Minibinder variants against a Fibrobacter GNAT domain protein

The target is an acetyltransferase (GNAT) domain-containing protein from Fibrobacter.

Target sequence: MERIRLASDCTLYPIDKNTDLSSFCCGDEDLDDFFRNDAYLYSAQLLGKSYIAVTNTESPQIACAFTLSNDSIKSTMIPKSSRNRLERKVPNAKHTRTYPALLIGRLGVNGQFQRSGLHLGSQVIDYLISWFIHPDNKTGCRFMVVDAYNRPETINFHQKNGFRFLYSDENLEKEAFRVDSSQSLNTRMMYLDLIDFVS

Starting binder sequence: DDDDDEERAREPGEAEEMEFIRALREARLLKTTEEADRLERENAETLEYAREYAPKYYAKIMRHLEKARERAAR

Structure prediction before any mutation:
């Protein structure tokens, strides 16, 4: 498989009512169903925007799909140690209670591009970092956040991409969301600070 | 002037900037000298380009390499 660089070898398209996603299959039934059937409706309700990256080859292929939404981190809702880490590089943080964030709500790599050495999921993360630190961005955005499926492979993927847990202990996260301590969370909140990539 | 000599373009494009960001993101996770040496070797072209055309990214990446090497030497 040829090397594919998201920035130079693909074109990003918003998913609209006419987008054909029949060839997108990432192997996760919930993600595949969402992109095929729900993504346009989600954008029509202004809940998020979904995109596909399509290869610039003579036979274009969908390489990956992802969904973005505005979000926030409420600093008063997290443990002090996590709050101190989150706010370490923020000027005048003692007067701020909520930080603007970008939620990566969904991210899927099309099956033919998985396990190919391309690391397209990581390339999406790098692309979004570049996008949201850019001076032309129309709004403020300090953090990237995910609600990562609480599975080792998903957690490891995000940690390798520079995300860290917002709640250092799962029980603290259960308490914050009022979930019974005997139940496992389906997802874990993780974040990355965009300021670390500003040059 | 209708000179289309792209060899004179010195500013990083989007693709080069993403390589700097990837290298910086990876550098921030380094723990050992072996990891630092591997990153520097595997990103030699990106670092050479960043040294000349993106010195702030270069400085950030090299600082993380240095930190990993100092940490391992103790």
């Amino acid at each position: 498989m040829e090397r594919i660089r998201l920035a130079s070898d693909c074109t990003l398209y918003p998913i609209d009512k006419n987008t054909d996603l029949s060839s997108f299959c990432c192997g996760d039934e919930d993600l595949d169903d969402f992109f095929r059937n729900d993504a346009y409706l989600y954008s029509a309700q202004l809940l998020g925007k979904s995109y596909i990256a399509v290869t610039n080859t003579e036979s274009p292929q969908i390489a990956c799909a992802f969904t973005l939404s505005n979000d926030s981190i409420k600093s008063t809702m997290i443990p002090k140690s996590s709050r101190n880490r989150l706010e370490r590089k923020v000027p005048n943080a003692k007067h701020t209670r909520t930080y603007p964030a970008l939620l990566i709500g969904r991210l899927g790599v099309n099956g033919q591009f998985q396990r190919s050495g391309l690391h397209l999921g990581s390339q999406v993360i790098d692309y979004l970092i570049s996008w949201f630190i850019h001076p032309d961005n129309k709004t403020g955005c300090r953090f990237m956040v995910v609600d990562a499926y609480n599975r080792p492979e998903t957690i490891n993927f995000h940690q390798k991409n520079g995300f860290r847990f917002l709640y250092s202990d799962e029980n603290l996260e259960k308490e914050a969301f009022r979930v019974d301590s005997s139940q496992s969370l389906n997802t874990r909140m993780m974040y990355l600070d965009l300021i670390d990539f500003v040059s | 002037d209708d000179d289309d000599d792209e060899e004179r373009a010195r500013e990083p494009g989007e693709a080069e900037e993403m390589e700097f960001i990837r290298a910086l993101r990876e550098a921030r996770l380094l723990k050992t000298t072996e990891e630092a040496d591997r990153l520097e070797r595997e990103n030699a072209e990106t670092l050479e380009y960043a040294r000349e055309y993106a010195p702030k990214y270069y400085a950030k990446i090299m600082r993380h390499l240095e930190k990993a090497r100092e940490r391992a030497a103790r």

All structures and binding effects here are computed rather than measured, and may be mistaken.

The E17->N, I21->H, R28->Q variant has, by prediction, far lower affinity than the starting design, which remains the baseline. In the baseline, binder E17 hydrogen-bonds to target S130, binder I21 nestles among target D126, I129, S130 and F197, and binder R28 forms a salt bridge with target D196. The variant has no reliable placement on the target. A polar ring at 21 may suit that partly hydrophobic patch poorly, but no swap is isolated.

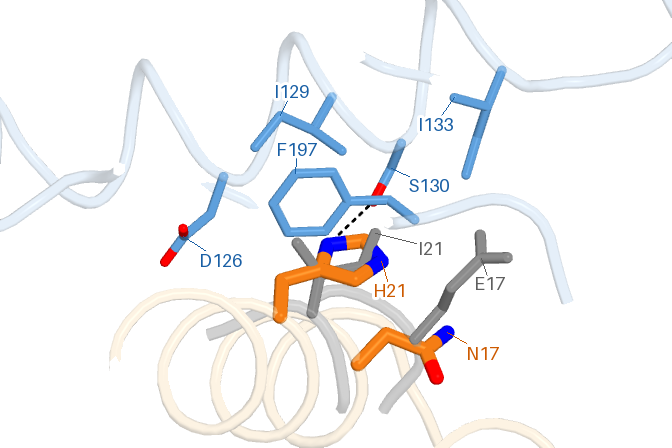
Binder I21->H and E17->N near target D126, I129, S130 and F197, with old side chains gray, new ones orange and target residues blue. In every panel, a dashed line is a polar contact in that particular model; the text counts only contacts that most of the models share.

Variant M18->V, R28->Y, K56->M gives a large predicted affinity loss and is dropped. In the baseline, binder M18 lies against target A7, D126 and Y127, binder R28 against target D196 and F197, and binder K56 against target S199. The new contacts are too uncertain to read. Tyrosine cannot keep the salt bridge to target D196, and valine is short and a poor helix former, so either could contribute.

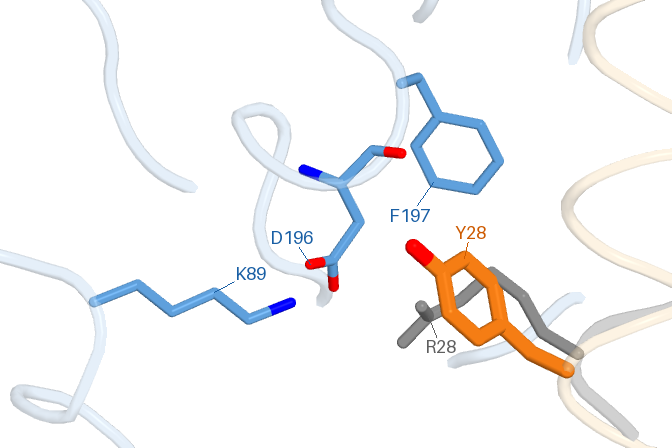
Binder R28->Y, laid onto the baseline pose, with target K89, D196 and F197.

Following R22->H and K56->N, the complex shows essentially unchanged predicted binding, and neither swap is kept. Binder H22 rests on target D126 as the arginine does and adds a hydrogen bond to it, while binder N56 still meets target S199. Binder I21 loses its contact with target F197. Neither swapped position appears to need a long, positively charged side chain.

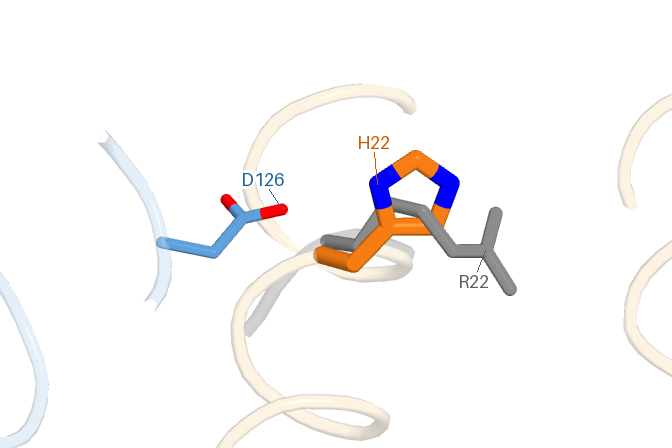
Binder R22->H beside target D126.

The affinity prediction for A15->Q, R25->S and Y57->M is a steep decline, so the baseline stands. Binder A15 only grazes the target, but binder R25 forms a salt bridge with target D126, hydrogen-bonds to target N161 and the K160 backbone, and leans on target F197. Binder Y57 hydrogen-bonds to the backbone of that phenylalanine. No dependable bound structure emerges, plausibly because serine lacks arginine's reach and charge, and methionine lacks tyrosine's hydroxyl.

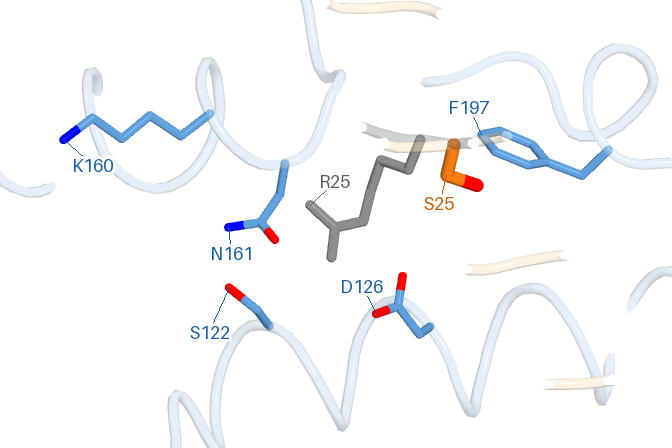
Binder R25->S, overlaid on the baseline pose, with target D126, K160, N161 and F197.

I21->A, R25->M and R28->K make a binder expected to be far poorer than the baseline, and are discarded. How it would sit on the target is unresolved. Alanine removes most of the bulk facing target I129 and F197, and methionine cannot pair with the charge of target D126. These seem likelier causes than the lysine, which preserves a positive charge for target D196.

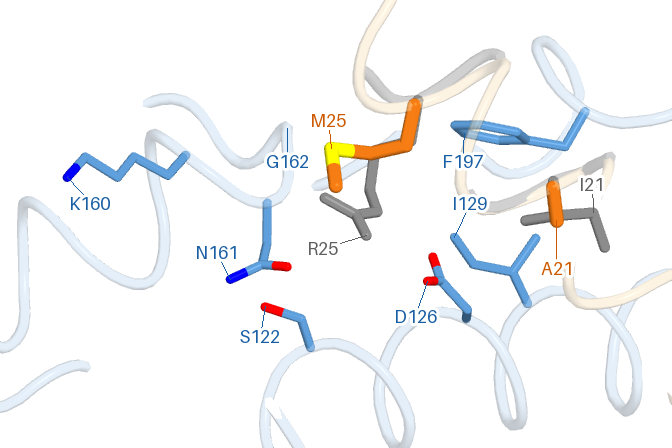
Binder R25->M and I21->A, laid onto the baseline pose, with target D126, I129, N161 and F197.

Carrying M18->L and E19->D, the binder is predicted to bind better, and it becomes the baseline. Binder L18 keeps methionine's contacts with target D126 and Y127 but gives up target A7. Where binder E19 hardly reaches target R5, D19 forms a salt bridge with it. The shorter acid may hold its charge in a better place, though leucine's lower flexibility could also help.

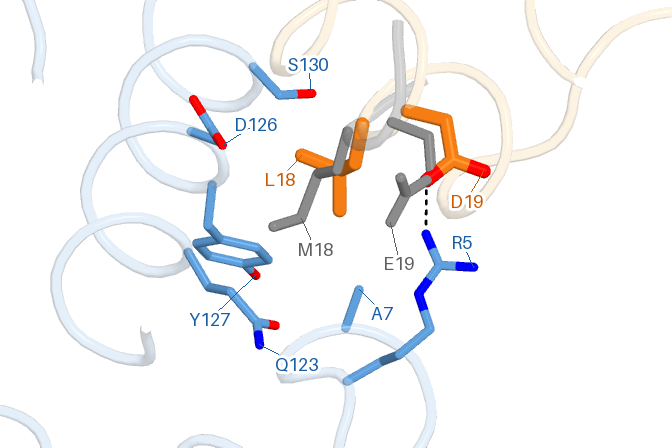
Binder M18->L and E19->D with target R5, A7, D126 and Y127.

The E16->D, E17->Q, K60->L variant has about the same modelled affinity as the baseline and is not adopted. Binder position 16 makes no lasting contact either way. Binder Q17 hydrogen-bonds to target S130, which E17 only brushes in this baseline, while binder L60 loses lysine's hydrogen bonds to the backbone of target D196 and V198. The gain and loss may cancel, or both may be minor.

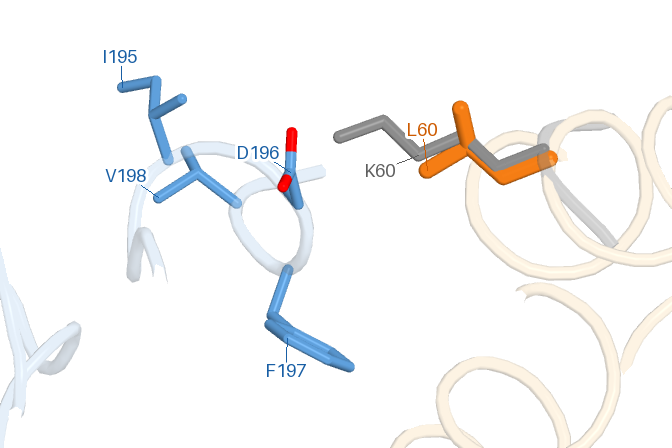
Binder K60->L beside target I195, D196, F197 and V198.

Variant E14->S, L18->F, Y49->L brings a predicted affinity loss and is set aside. Binder position 14 stays marginal and 49 has no steady contact. Binder F18 adds target A7 and Q123 to leucine's contacts, and the backbone of binder G13 gains a hydrogen bond to target S130. These added contacts do not explain the decline.

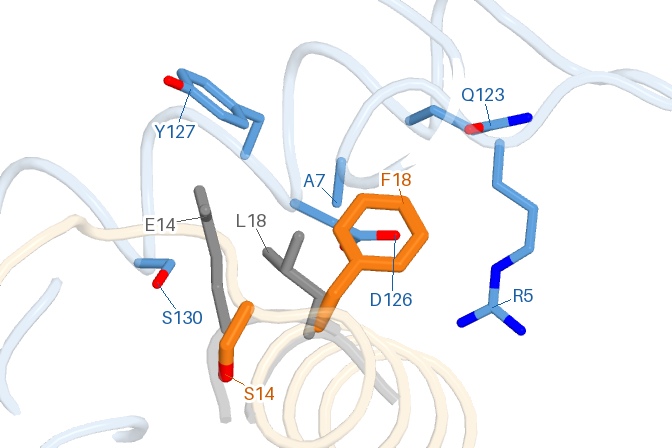
Binder L18->F and E14->S with target A7, Q123, D126 and Y127.

Following E14->Q, E17->Q and Y57->W, computed binding is about unchanged, as is the baseline's standing. Binder Q14 remains peripheral, and binder Q17 again hydrogen-bonds to target S130. Binder W57 lies against target F197 and S199 without tyrosine's backbone hydrogen bond, so the larger ring may compensate through packing. Elsewhere, binder L18 gains contact with target S130 and binder R28 leaves target F197.

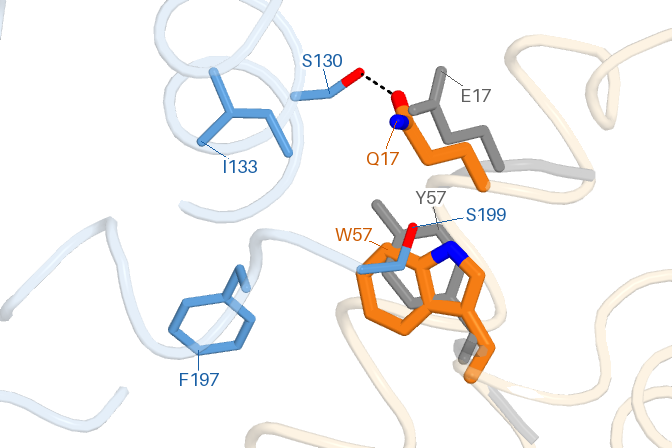
Binder Y57->W and E17->Q with target S130, I133, F197 and S199.

For L18->R, D19->W and R25->S, the affinity prediction is a sharp decline, and none is retained. There is no trustworthy model of this complex. The swaps remove the charges that pair with target R5 and D126, and replace the leucine lying on target Y127 with a charged residue. R25->S recurs from an earlier large loss, which casts suspicion on it without isolating it.

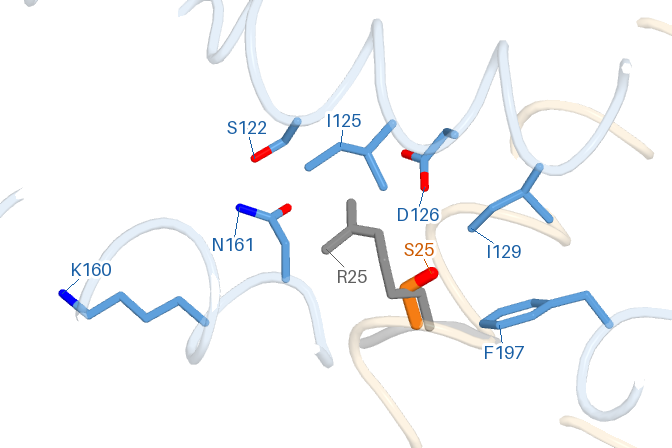
Binder R25->S, superimposed on the baseline pose, with target D126, N161 and F197.

A15->M, E17->Q and Y49->F make what is predicted to be a better binder, and all three pass into the baseline. Binder A15 offers only a backbone hydrogen bond to target R5, whereas M15 spreads over target R5, A7 and S8. Binder Q17 just skims target S130 and I133, binder F49 has no steady target contact, and binder L18 slips off target Y127. Methionine's added coverage is the most visible explanation, though the other swaps may share the credit.

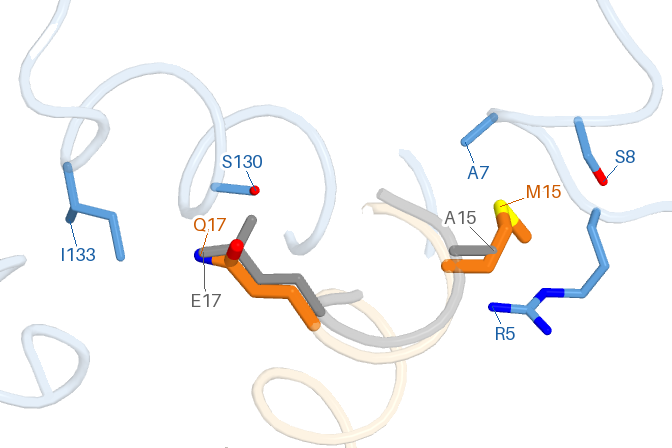
Binder A15->M and E17->Q with target R5, A7, S8, S130 and I133.

Carrying E14->Q, Y57->W and R71->K, the binder is expected to bind like the baseline, which stays. Binder positions 14 and 71 make little or no contact before or after. Binder W57 trades the hydrogen bond to the target F197 backbone for packing on that residue and a hydrogen bond to target S199. Binder Q17 gains a bond to target S130, and binder R28 again leaves target F197. Tryptophan once more looks like an even exchange.

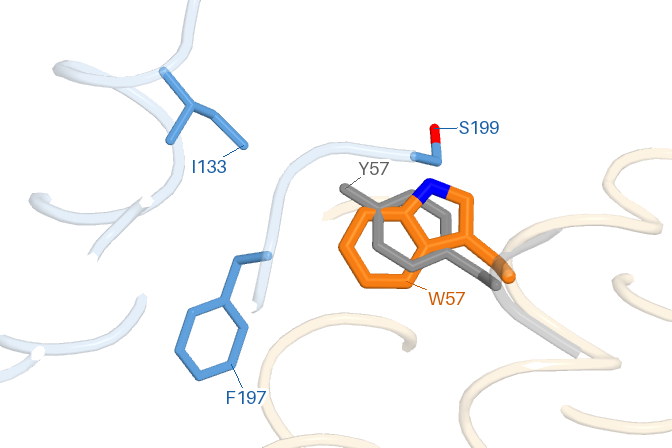
Binder Y57->W with target I133, F197 and S199.

The I21->Y, Y57->F, K60->R variant has far lower computed affinity than the baseline and is dropped. It cannot be placed on the target with confidence. Tyrosine may be too large for the space isoleucine fills between target I129, S130 and F197. Phenylalanine also removes the hydroxyl at binder 57, although the tryptophan variants suggest that its backbone hydrogen bond is replaceable.

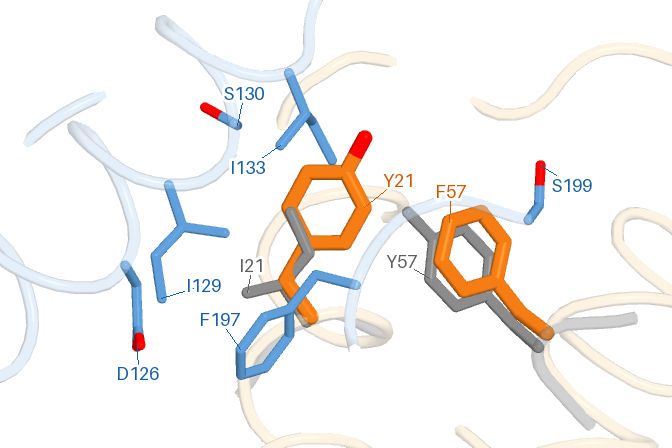
Binder I21->Y and Y57->F with target I129, S130, F197 and S199.

Variant I21->L, R25->H leads to a large predicted affinity loss and is not kept. Its bound arrangement is uncertain. Leucine retains isoleucine's hydrophobicity but branches differently, and histidine is shorter than arginine and mostly neutral. Both original residues engage target D126 and F197, so this area probably demands a particular shape, a particular charge, or both.

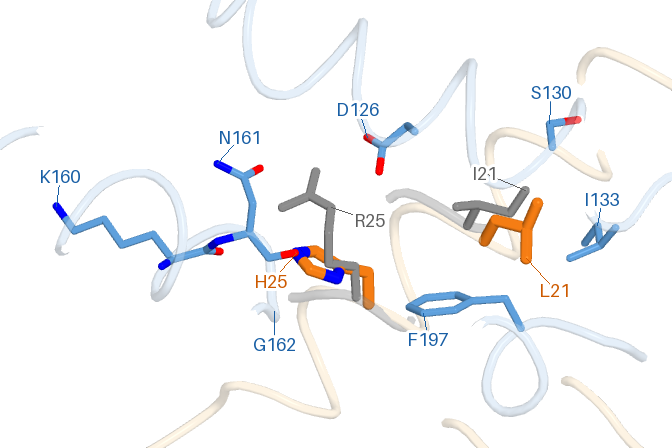
Binder R25->H and I21->L, laid onto the baseline pose, with target D126, S130, N161 and F197.

Following M15->Y, L24->F and Y57->N, the complex shows severely impaired predicted binding, and the baseline holds. Binder Y15 loses methionine's hold on target R5, A7 and S8. Binder F24 touches target D196 as well as F197, while binder N57 keeps target S199 but loses the backbone hydrogen bond to F197. Although binder Q17 gains contacts, binder L18 parts from target D126 and binder R25 from target F197. The loss may reflect loosening at both ends of the interface.

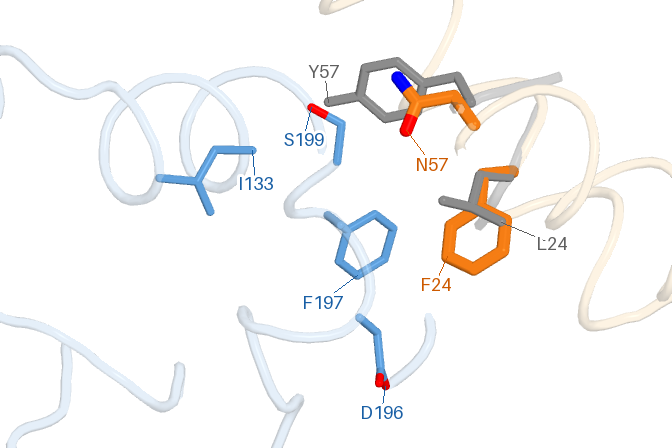
Binder Y57->N and L24->F with target D196, F197 and S199.

The affinity prediction for M15->E and H64->A shows no real departure from the baseline, so neither is carried forward. Binder E15 still lies on target R5 and S8, adding a salt bridge to the former and hydrogen bonds to both. These polar contacts may stand in for methionine's nonpolar coverage. Binder position 64 has no steady contact either way. Farther off, binder Y57 gains packing on target F197 as binder R28 loses it, and binder K56 leaves target S199.

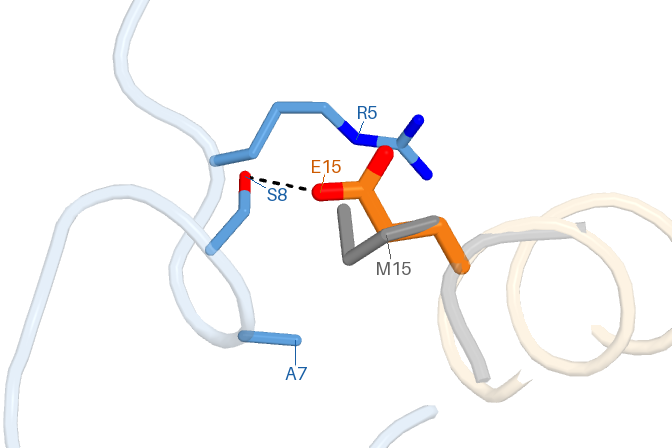
Binder M15->E with target R5, A7 and S8.

E14->S, D19->E and I21->V yield a binder predicted to be far poorer than the baseline, and are discarded. Binder S14 stays marginal, binder E19 keeps the salt bridge to target R5, and binder V21 touches the same target residues as isoleucine. The contacts therefore do not account for the drop. Valine may fill the site less completely, but E14->S also appears in an earlier loss and D19->E undoes part of an earlier gain.

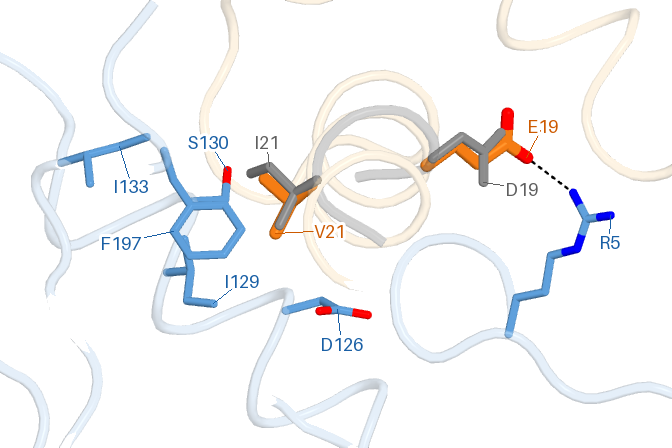
Binder I21->V and D19->E with target R5, D126, I129, S130 and F197.

The best design overall carries A15->M, E17->Q, M18->L, E19->D and Y49->F. It is predicted to bind far better than the start, with a confidently modelled interface.

Final binder sequence: DDDDDEERAREPGEMEQLDFIRALREARLLKTTEEADRLERENAETLEFAREYAPKYYAKIMRHLEKARERAAR

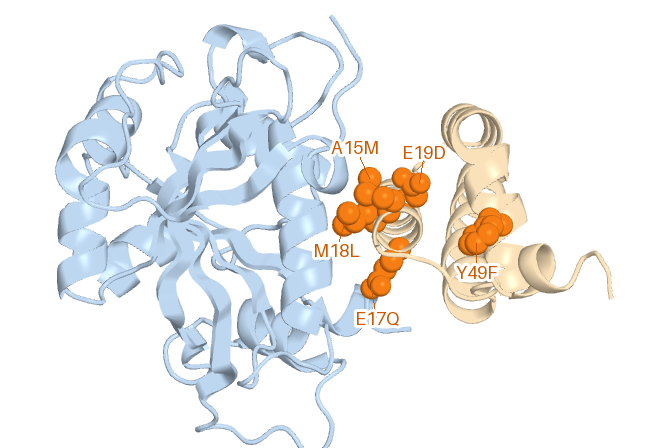
The whole final complex, with the target pale blue, the binder pale orange and side chains that differ from the start as orange spheres.

The predictions favor an interface built on the binder's second helix, with isoleucine at 21 against target D126, I129, S130 and F197, and arginine at 25 reaching target D126, N161 and F197. Binder R28, paired with target D196, is also worth keeping. Every variant that changes one of these three fares far worse, even with conservative replacements, though always alongside other swaps.

Near target R5, A7 and S8, the predictions favor methionine or glutamate at binder 15, together with leucine at 18 and aspartate at 19. At the target's C-terminal end, they favor keeping binder L24 on target F197 and tyrosine or tryptophan at binder 57. Binder positions 17, 22, 56 and 60 tolerate some change. The things to avoid are resizing binder I21, giving up the arginines at 25 and 28, and removing the ring at 57. New aromatic residues at binder 15, 18, 19 or 24 appear only in variants with weaker predicted binding, even where they touch more of the target.